A nanobody against a protostome UBC core domain

The target was a UBC core domain-containing protein from Protostomia, possibly one domain of a longer chain. Its binding site was a largely hydrophobic surface formed by a helix, several strands and neighbouring loops.

Target sequence: MSGIALGRLAEERKAWRKDHPFGFVARPTKNPDGTLNLLNWECAIPGKKGTPWEGGLYKLRMLFKEDYPSSPPKCKYIITKLFA

Starting nanobody: QVQLVESGGGSVQAGGSLRLSCAASGRTFSILNMAWFRQAPGKERENVAVIIWDSGSTYYAESVKGRFTISRDNAKNTVYLQMNSLKPEDTAVYYCAAAALRSGSIAGLRVDHYWGQGTQVTVSS

Modelled complex:
Amino acid sequence: MSGIALGRLAEERKAWRKDHPFGFVARPTKNPDGTLNLLNWECAIPGKKGTPWEGGLYKLRMLFKEDYPSSPPKCKYIITKLFA
Amino acid sequence: QVQLVESGGGSVQAGGSLRLSCAASGRTFSILNMAWFRQAPGKERENVAVIIWDSGSTYYAESVKGRFTISRDNAKNTVYLQMNSLKPEDTAVYYCAAAALRSGSIAGLRVDHYWGQGTQVTVSS
């Protein structure tokens, strides 16, 4: 049950760490014992160059369920901030 | 892909009101915000109002505060701009815009930006 989502997200983390767009951040949160929580991610995405959002930052948290990728994550959009 | 379709533009006398609508359709994982922009002839496109889709928080340009209200209907993926106490300087093409998360994967984490075709608002003296 839980192994499919964690396995998939471990692979996605590996891919993200190897290559991602400049300025983008995606990292799992940590459990109280210091281990990674692959079902709960902090993300920051810069506003697209050449748009009115250039210089801004999309901060969001992505919450994955254990049947991912069958169920999409829930996204909590924290702010649209013009540059932190 | 997301398509944005504006409606509700037209001509009105100064002091009047208009209500713009913008419906989002097509495929995307999640809309992050929707916004209204406007562009008067010979001027740069300017942000008028923004609504954060999840929280409903709103932001307005100083020139329209107290006169314009942005709102949303989440079930219809539609944003509205209620424009009251219209002035000739509000005359412009009004554009709906959206920022959306492309997918629900970490490996494909991207934000896309979309624009509508624009709708003309003309406010005469």

Residues are numbered sequentially along each chain, not by an antibody scheme. Nothing was measured experimentally, so all structures and binding effects are computational predictions. Each step made one replacement in the incumbent, the best binder up to that point.

The first step changed Val111 to Gly in CDR3, where valine lay against the target's Ile45 and Tyr58. Binding was expected to decrease relative to the incumbent. Glycine only grazed the target's Phe24 and Ile45, probably leaving a hydrophobic patch uncovered.

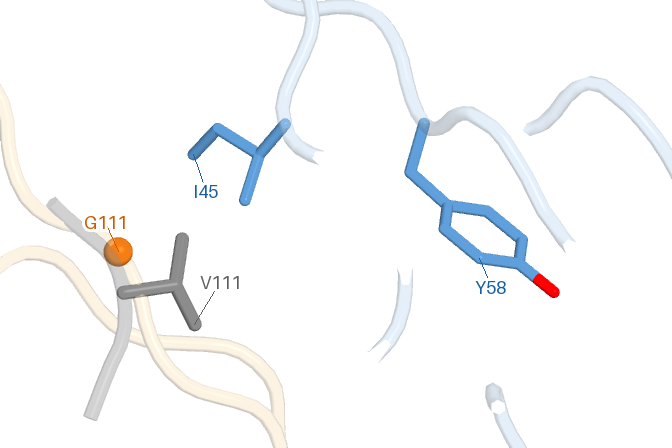
Val111 to Gly near the target's Ile45 and Tyr58, with the old side chain gray, the new residue orange and target residues blue. The close-ups each come from a single predicted structure, whose polar contacts are dashed; only those that persist from model to model count as bonds in the text.

Next came Ile106 to Arg in CDR3. Isoleucine nestled against the target's Trp16, Trp41 and Phe64, with a backbone hydrogen bond to Glu12. The replacement greatly weakened the predicted association. No reliable pose emerged, plausibly because a long, charged side chain was hard to bury in this aromatic pocket.

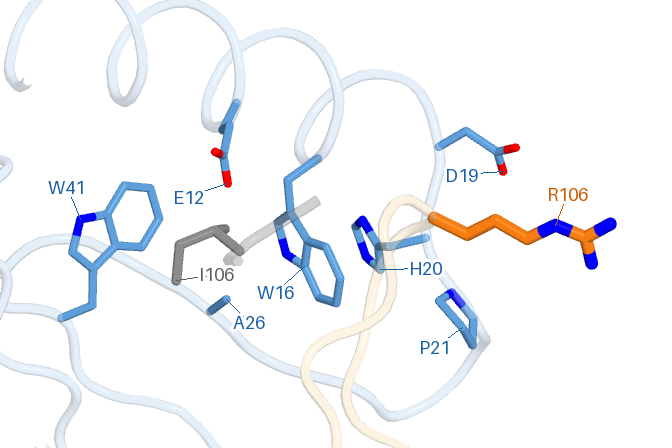
Ile106 to Arg, overlaid on the earlier pose, near the target's Glu12, Trp16 and Trp41.

Ala107 to Lys altered the adjacent residue, which touched the target's Glu12 and hydrogen-bonded to it through the backbone. This was predicted to be about neutral for binding. Lysine kept the backbone bond but formed no salt bridge, so its charge apparently added little.

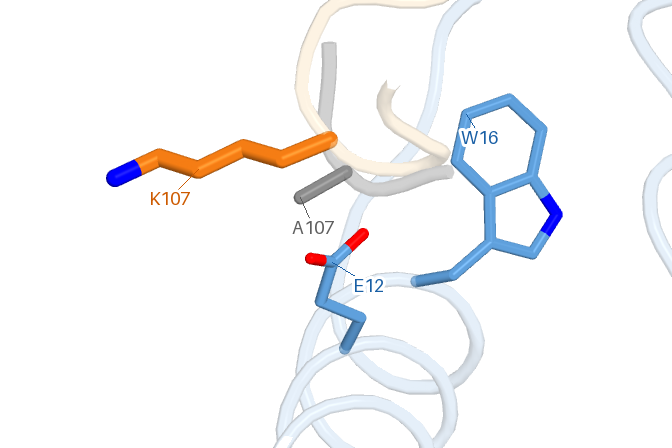
Ala107 to Lys beside the target's Glu12 and Trp16.

In CDR1, Leu32 to Ile replaced a residue resting on the target's Tyr58 and Tyr77. The modelled grip loosened. Isoleucine reached both tyrosines, but the binder's Phe29 lost the target's Pro73 and Cys75, and the binder's Ala107 lost its backbone bond. Branching closer to the backbone may have shifted the loop.

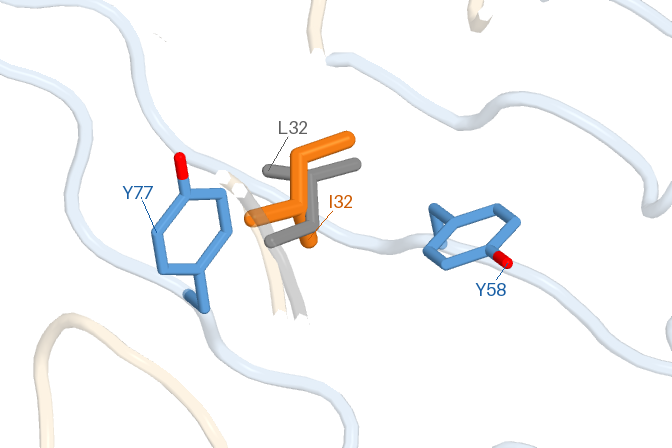
Leu32 to Ile beside the target's Tyr58 and Tyr77.

Leu101 to Val concerned a CDR3 residue in contact with the target's Leu60. With this variant, binding was expected to fall. Valine merely brushed the target's Leu60 and Cys75, suggesting it was too short to fill the space.

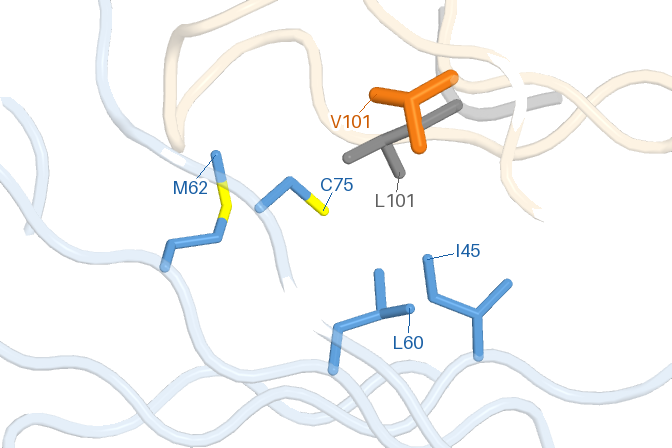
Leu101 to Val near the target's Leu60, Met62 and Cys75.

The following step was Asn33 to His in CDR1, where asparagine skimmed the target's Tyr58, Tyr77 and Thr80. It strengthened the computed association, and the variant became the incumbent. Histidine lay against both tyrosines and hydrogen-bonded to Tyr77, while the binder's Ile52 gained the target's Ile79. The ring probably offered a better packing surface than the amide had.

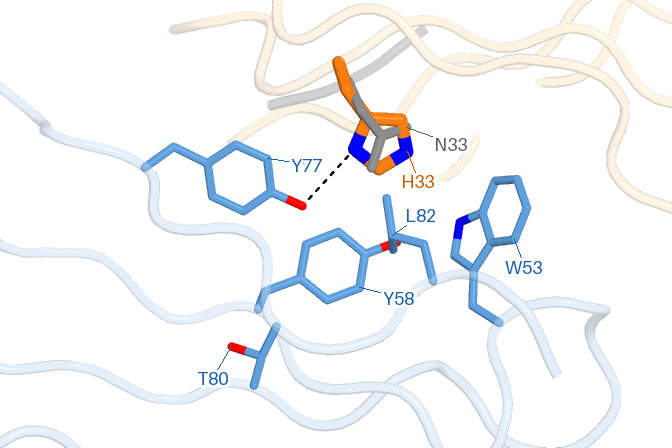
Asn33 to His among the target's Trp53, Tyr58 and Tyr77.

Phe29 to Trp enlarged a CDR1 ring that sat on the target's Pro72 and Pro73. It was predicted to leave binding about level, and the incumbent stayed. Tryptophan retained only Pro72, and the binder's Ala107 lost its hold on the target's Glu12. New hydrogen bonds from binder residues 32 and 33 to the target's tyrosines may have compensated.

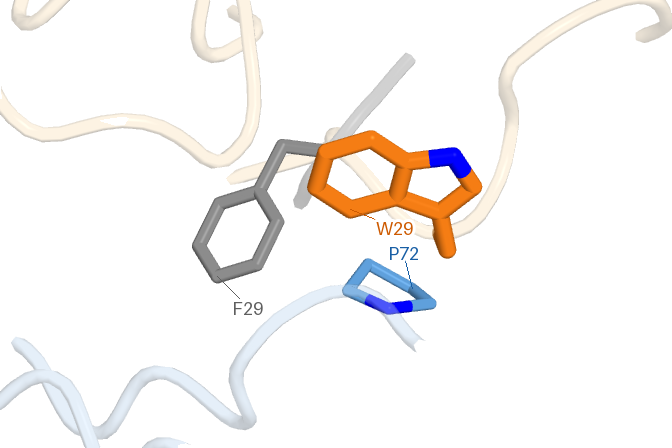
Phe29 to Trp by the target's Pro72, with the old binder overlaid on the new pose.

Ala99 to Lys changed a CDR3 residue that touched the target's Tyr58. The predicted grip tightened, and Lys99 was carried forward. Lysine kept that contact, while the binder's Leu109 moved from the target's Ile45 to Phe24. A long side chain can lie along an aromatic ring, though the contacts did not clearly explain the gain.

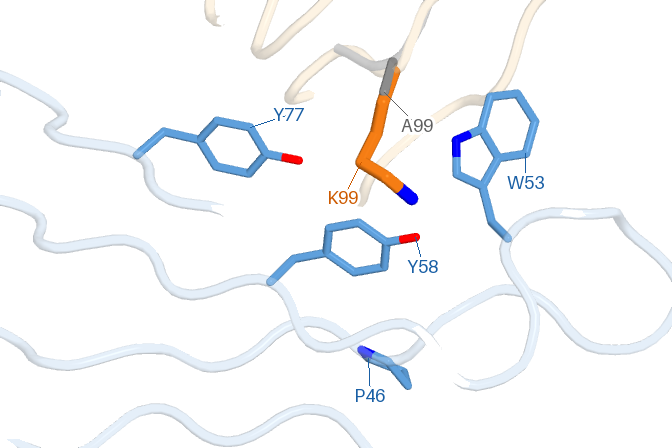
Ala99 to Lys near the target's Trp53, Tyr58 and Tyr77.

His33 to Ala revisited a residue that by then touched the target's Trp53, Tyr77 and Ile79 and hydrogen-bonded to Tyr77. Binding was expected to increase, and this variant took over as incumbent. Alanine touched only Tyr77, but the binder's Val50 and Lys99 reached the target's Trp53, and its Tyr59 reached Ile79. Histidine had helped before Lys99 arrived; with lysine present, a small residue may have let its neighbours settle closer.

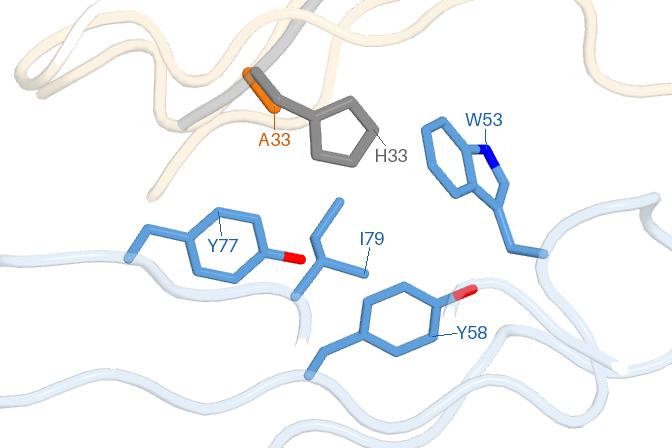
His33 to Ala among the target's Trp53, Tyr58, Tyr77 and Ile79.

In CDR2, Tyr59 to Trp replaced a residue that leaned on the target's Ile79 and Leu82 and hydrogen-bonded to the Ile79 backbone. The modelled association became much weaker. Only the Leu82 contact survived, likely because tryptophan was bulkier and lacked the bonding hydroxyl.

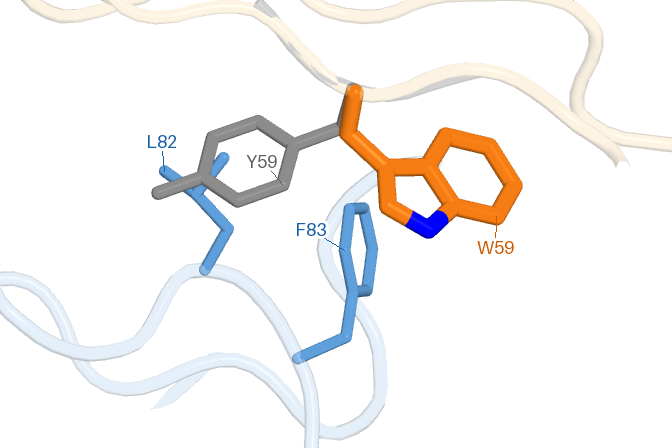
Tyr59 to Trp near the target's Leu82 and Phe83, with the old binder overlaid on the new pose.

Leu32 to Tyr was then tried, with leucine now touching only the target's Tyr77. It was predicted to be strongly detrimental. Tyrosine kept that contact, but the binder's Ala33 and Lys99 lost their links to Tyr77, and its Val50 left the target's Trp53. As with isoleucine, departing from leucine's shape seemed to disturb other contacts.

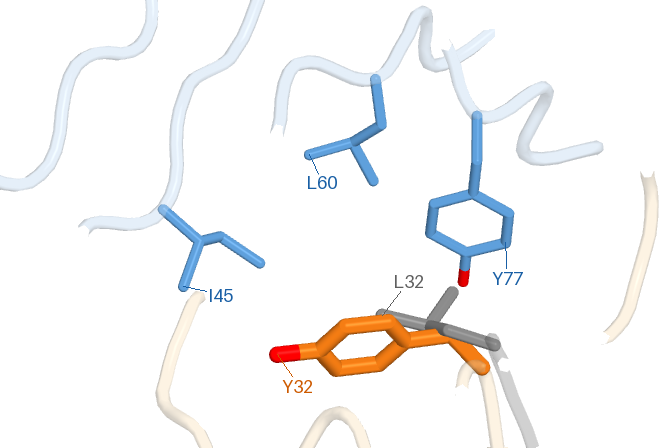
Leu32 to Tyr near the target's Ile45, Leu60 and Tyr77.

Ala107 to Leu returned to the residue that touched and hydrogen-bonded to the target's Glu12. The computed grip loosened sharply. Leucine kept both interactions and added the target's Ala15 and Trp16, yet the binder's Ile106 lost Met62 and its Val50 lost Trp53. Branched bulk may have pushed the loop off its seat, whereas the flexible lysine tried earlier could point away.

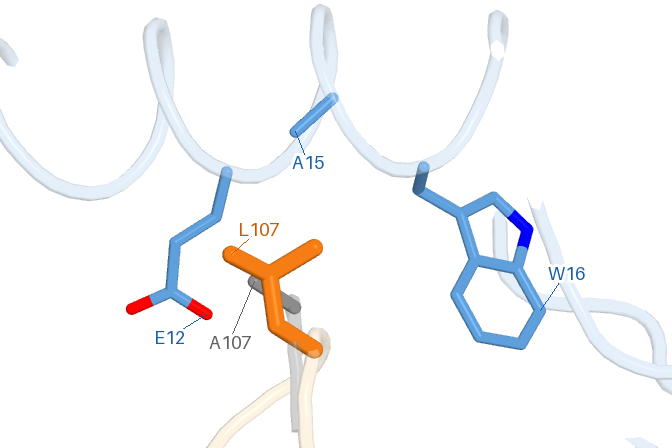
Ala107 to Leu beside the target's Glu12, Ala15 and Trp16.

Leu101 to Tyr altered a side chain now lying on the target's Leu60 and Cys75. Binding was expected to drop far below the incumbent's. The variant could not be placed with confidence. Together with the valine result, this suggested a space sized for leucine.

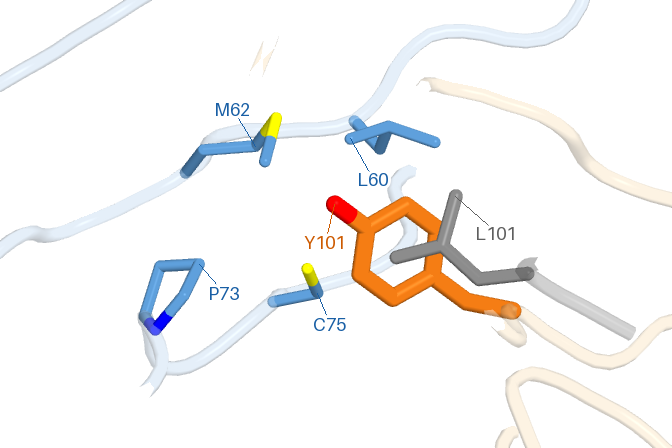
Leu101 to Tyr near the target's Leu60, Met62, Pro73 and Cys75.

Phe29 to Trp was repeated on the current incumbent, where phenylalanine still covered the target's Pro72 and Pro73. This time it greatly weakened the predicted association. Tryptophan again held only Pro72, and the binder's Tyr59 lost both its packing and its hydrogen bond with the target's Ile79. The larger ring may have tilted the binder, costing contacts that the earlier design had not relied on.

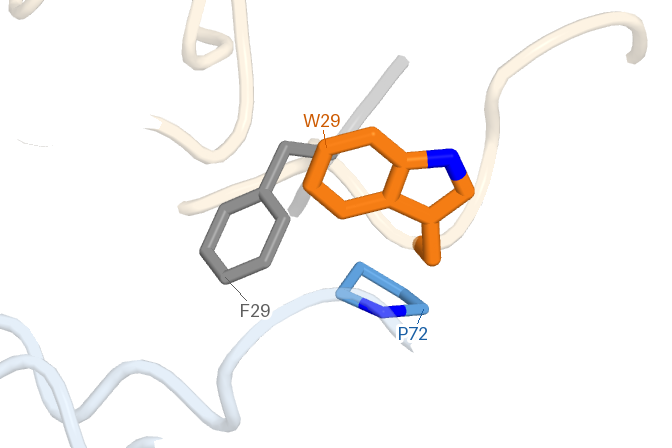
Phe29 to Trp by the target's Pro72, with the old binder overlaid on the new pose.

Arg110 to Gly removed a CDR3 side chain that rested on the target's Pro21. It was predicted to harm binding severely, and no dependable pose was found. One lost contact hardly explained so much; glycine may also have made the loop too flexible.

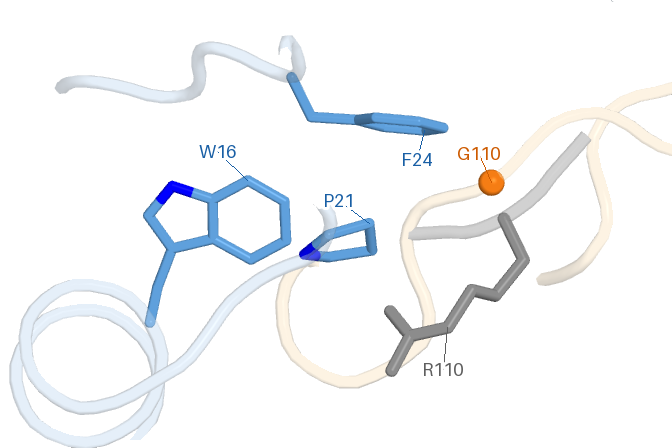
Arg110 to Gly near the target's Trp16, Pro21 and Phe24.

Ile52 to Arg replaced a CDR2 residue packed against the target's Tyr77 and Ile79. The modelled grip loosened. The pose shifted, with arginine touching the target's Tyr58 and hydrogen-bonding to the Leu57 backbone, while the binder's Phe37 and Arg45 left the target's Pro52. The charged group probably suited the original hydrophobic spot poorly.

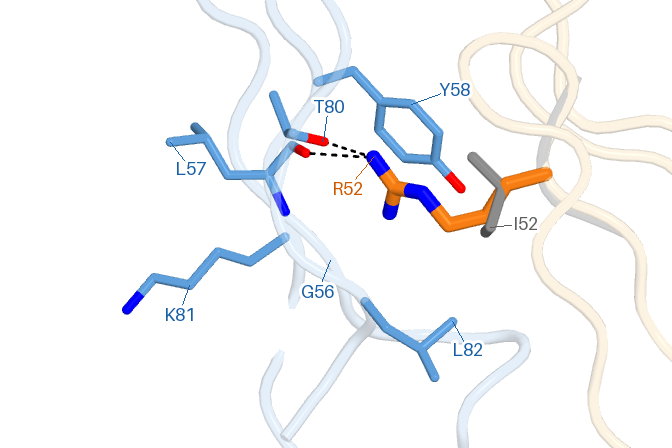
Ile52 to Arg near the target's Leu57 and Tyr58, with the old binder overlaid on the new pose.

The best design overall carried Asn33 to Ala, reached by way of histidine, and Ala99 to Lys. It was predicted to bind far better than the starting nanobody, with a confidently modelled interface.

Final nanobody: QVQLVESGGGSVQAGGSLRLSCAASGRTFSILAMAWFRQAPGKERENVAVIIWDSGSTYYAESVKGRFTISRDNAKNTVYLQMNSLKPEDTAVYYCAAKALRSGSIAGLRVDHYWGQGTQVTVSS

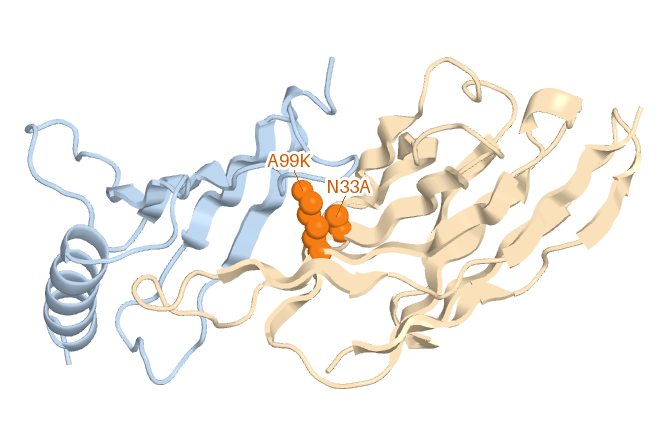
The final complex, with the target pale blue, the binder pale orange and the side chains that differ from the start as orange spheres.

For this target, the predictions favored closely fitted hydrophobic side chains in CDR3: Ile106 in the pocket of the target's Trp16, Trp41, Met62 and Phe64, Leu101 on its Leu60 and Cys75, and Val111 on its Ile45. They also favored keeping the binder's Arg110 on the target's Pro21, and Ala107 with its backbone bonded to Glu12. Around the target's Trp53, Tyr77 and Ile79, the preferred binder residues were Leu32, a small Ala33 paired with Lys99, a nonpolar Ile52 and a hydrogen-bonding Tyr59. The binder's Phe29 suited the target's Pro72 and Pro73. Its Leu109 and framework residues Phe37, Arg45, Asn47 and Trp115 also made contact but were never varied.

The predictions disfavored arginine at binder positions 52 and 106, glycine at 110 and 111, larger rings at 29 and 59, leucine at 107, and either substitute tried for leucine at 32 and 101. Extra contacts at one position did not ensure better predicted binding, and a replacement tolerated in one design could be costly in another.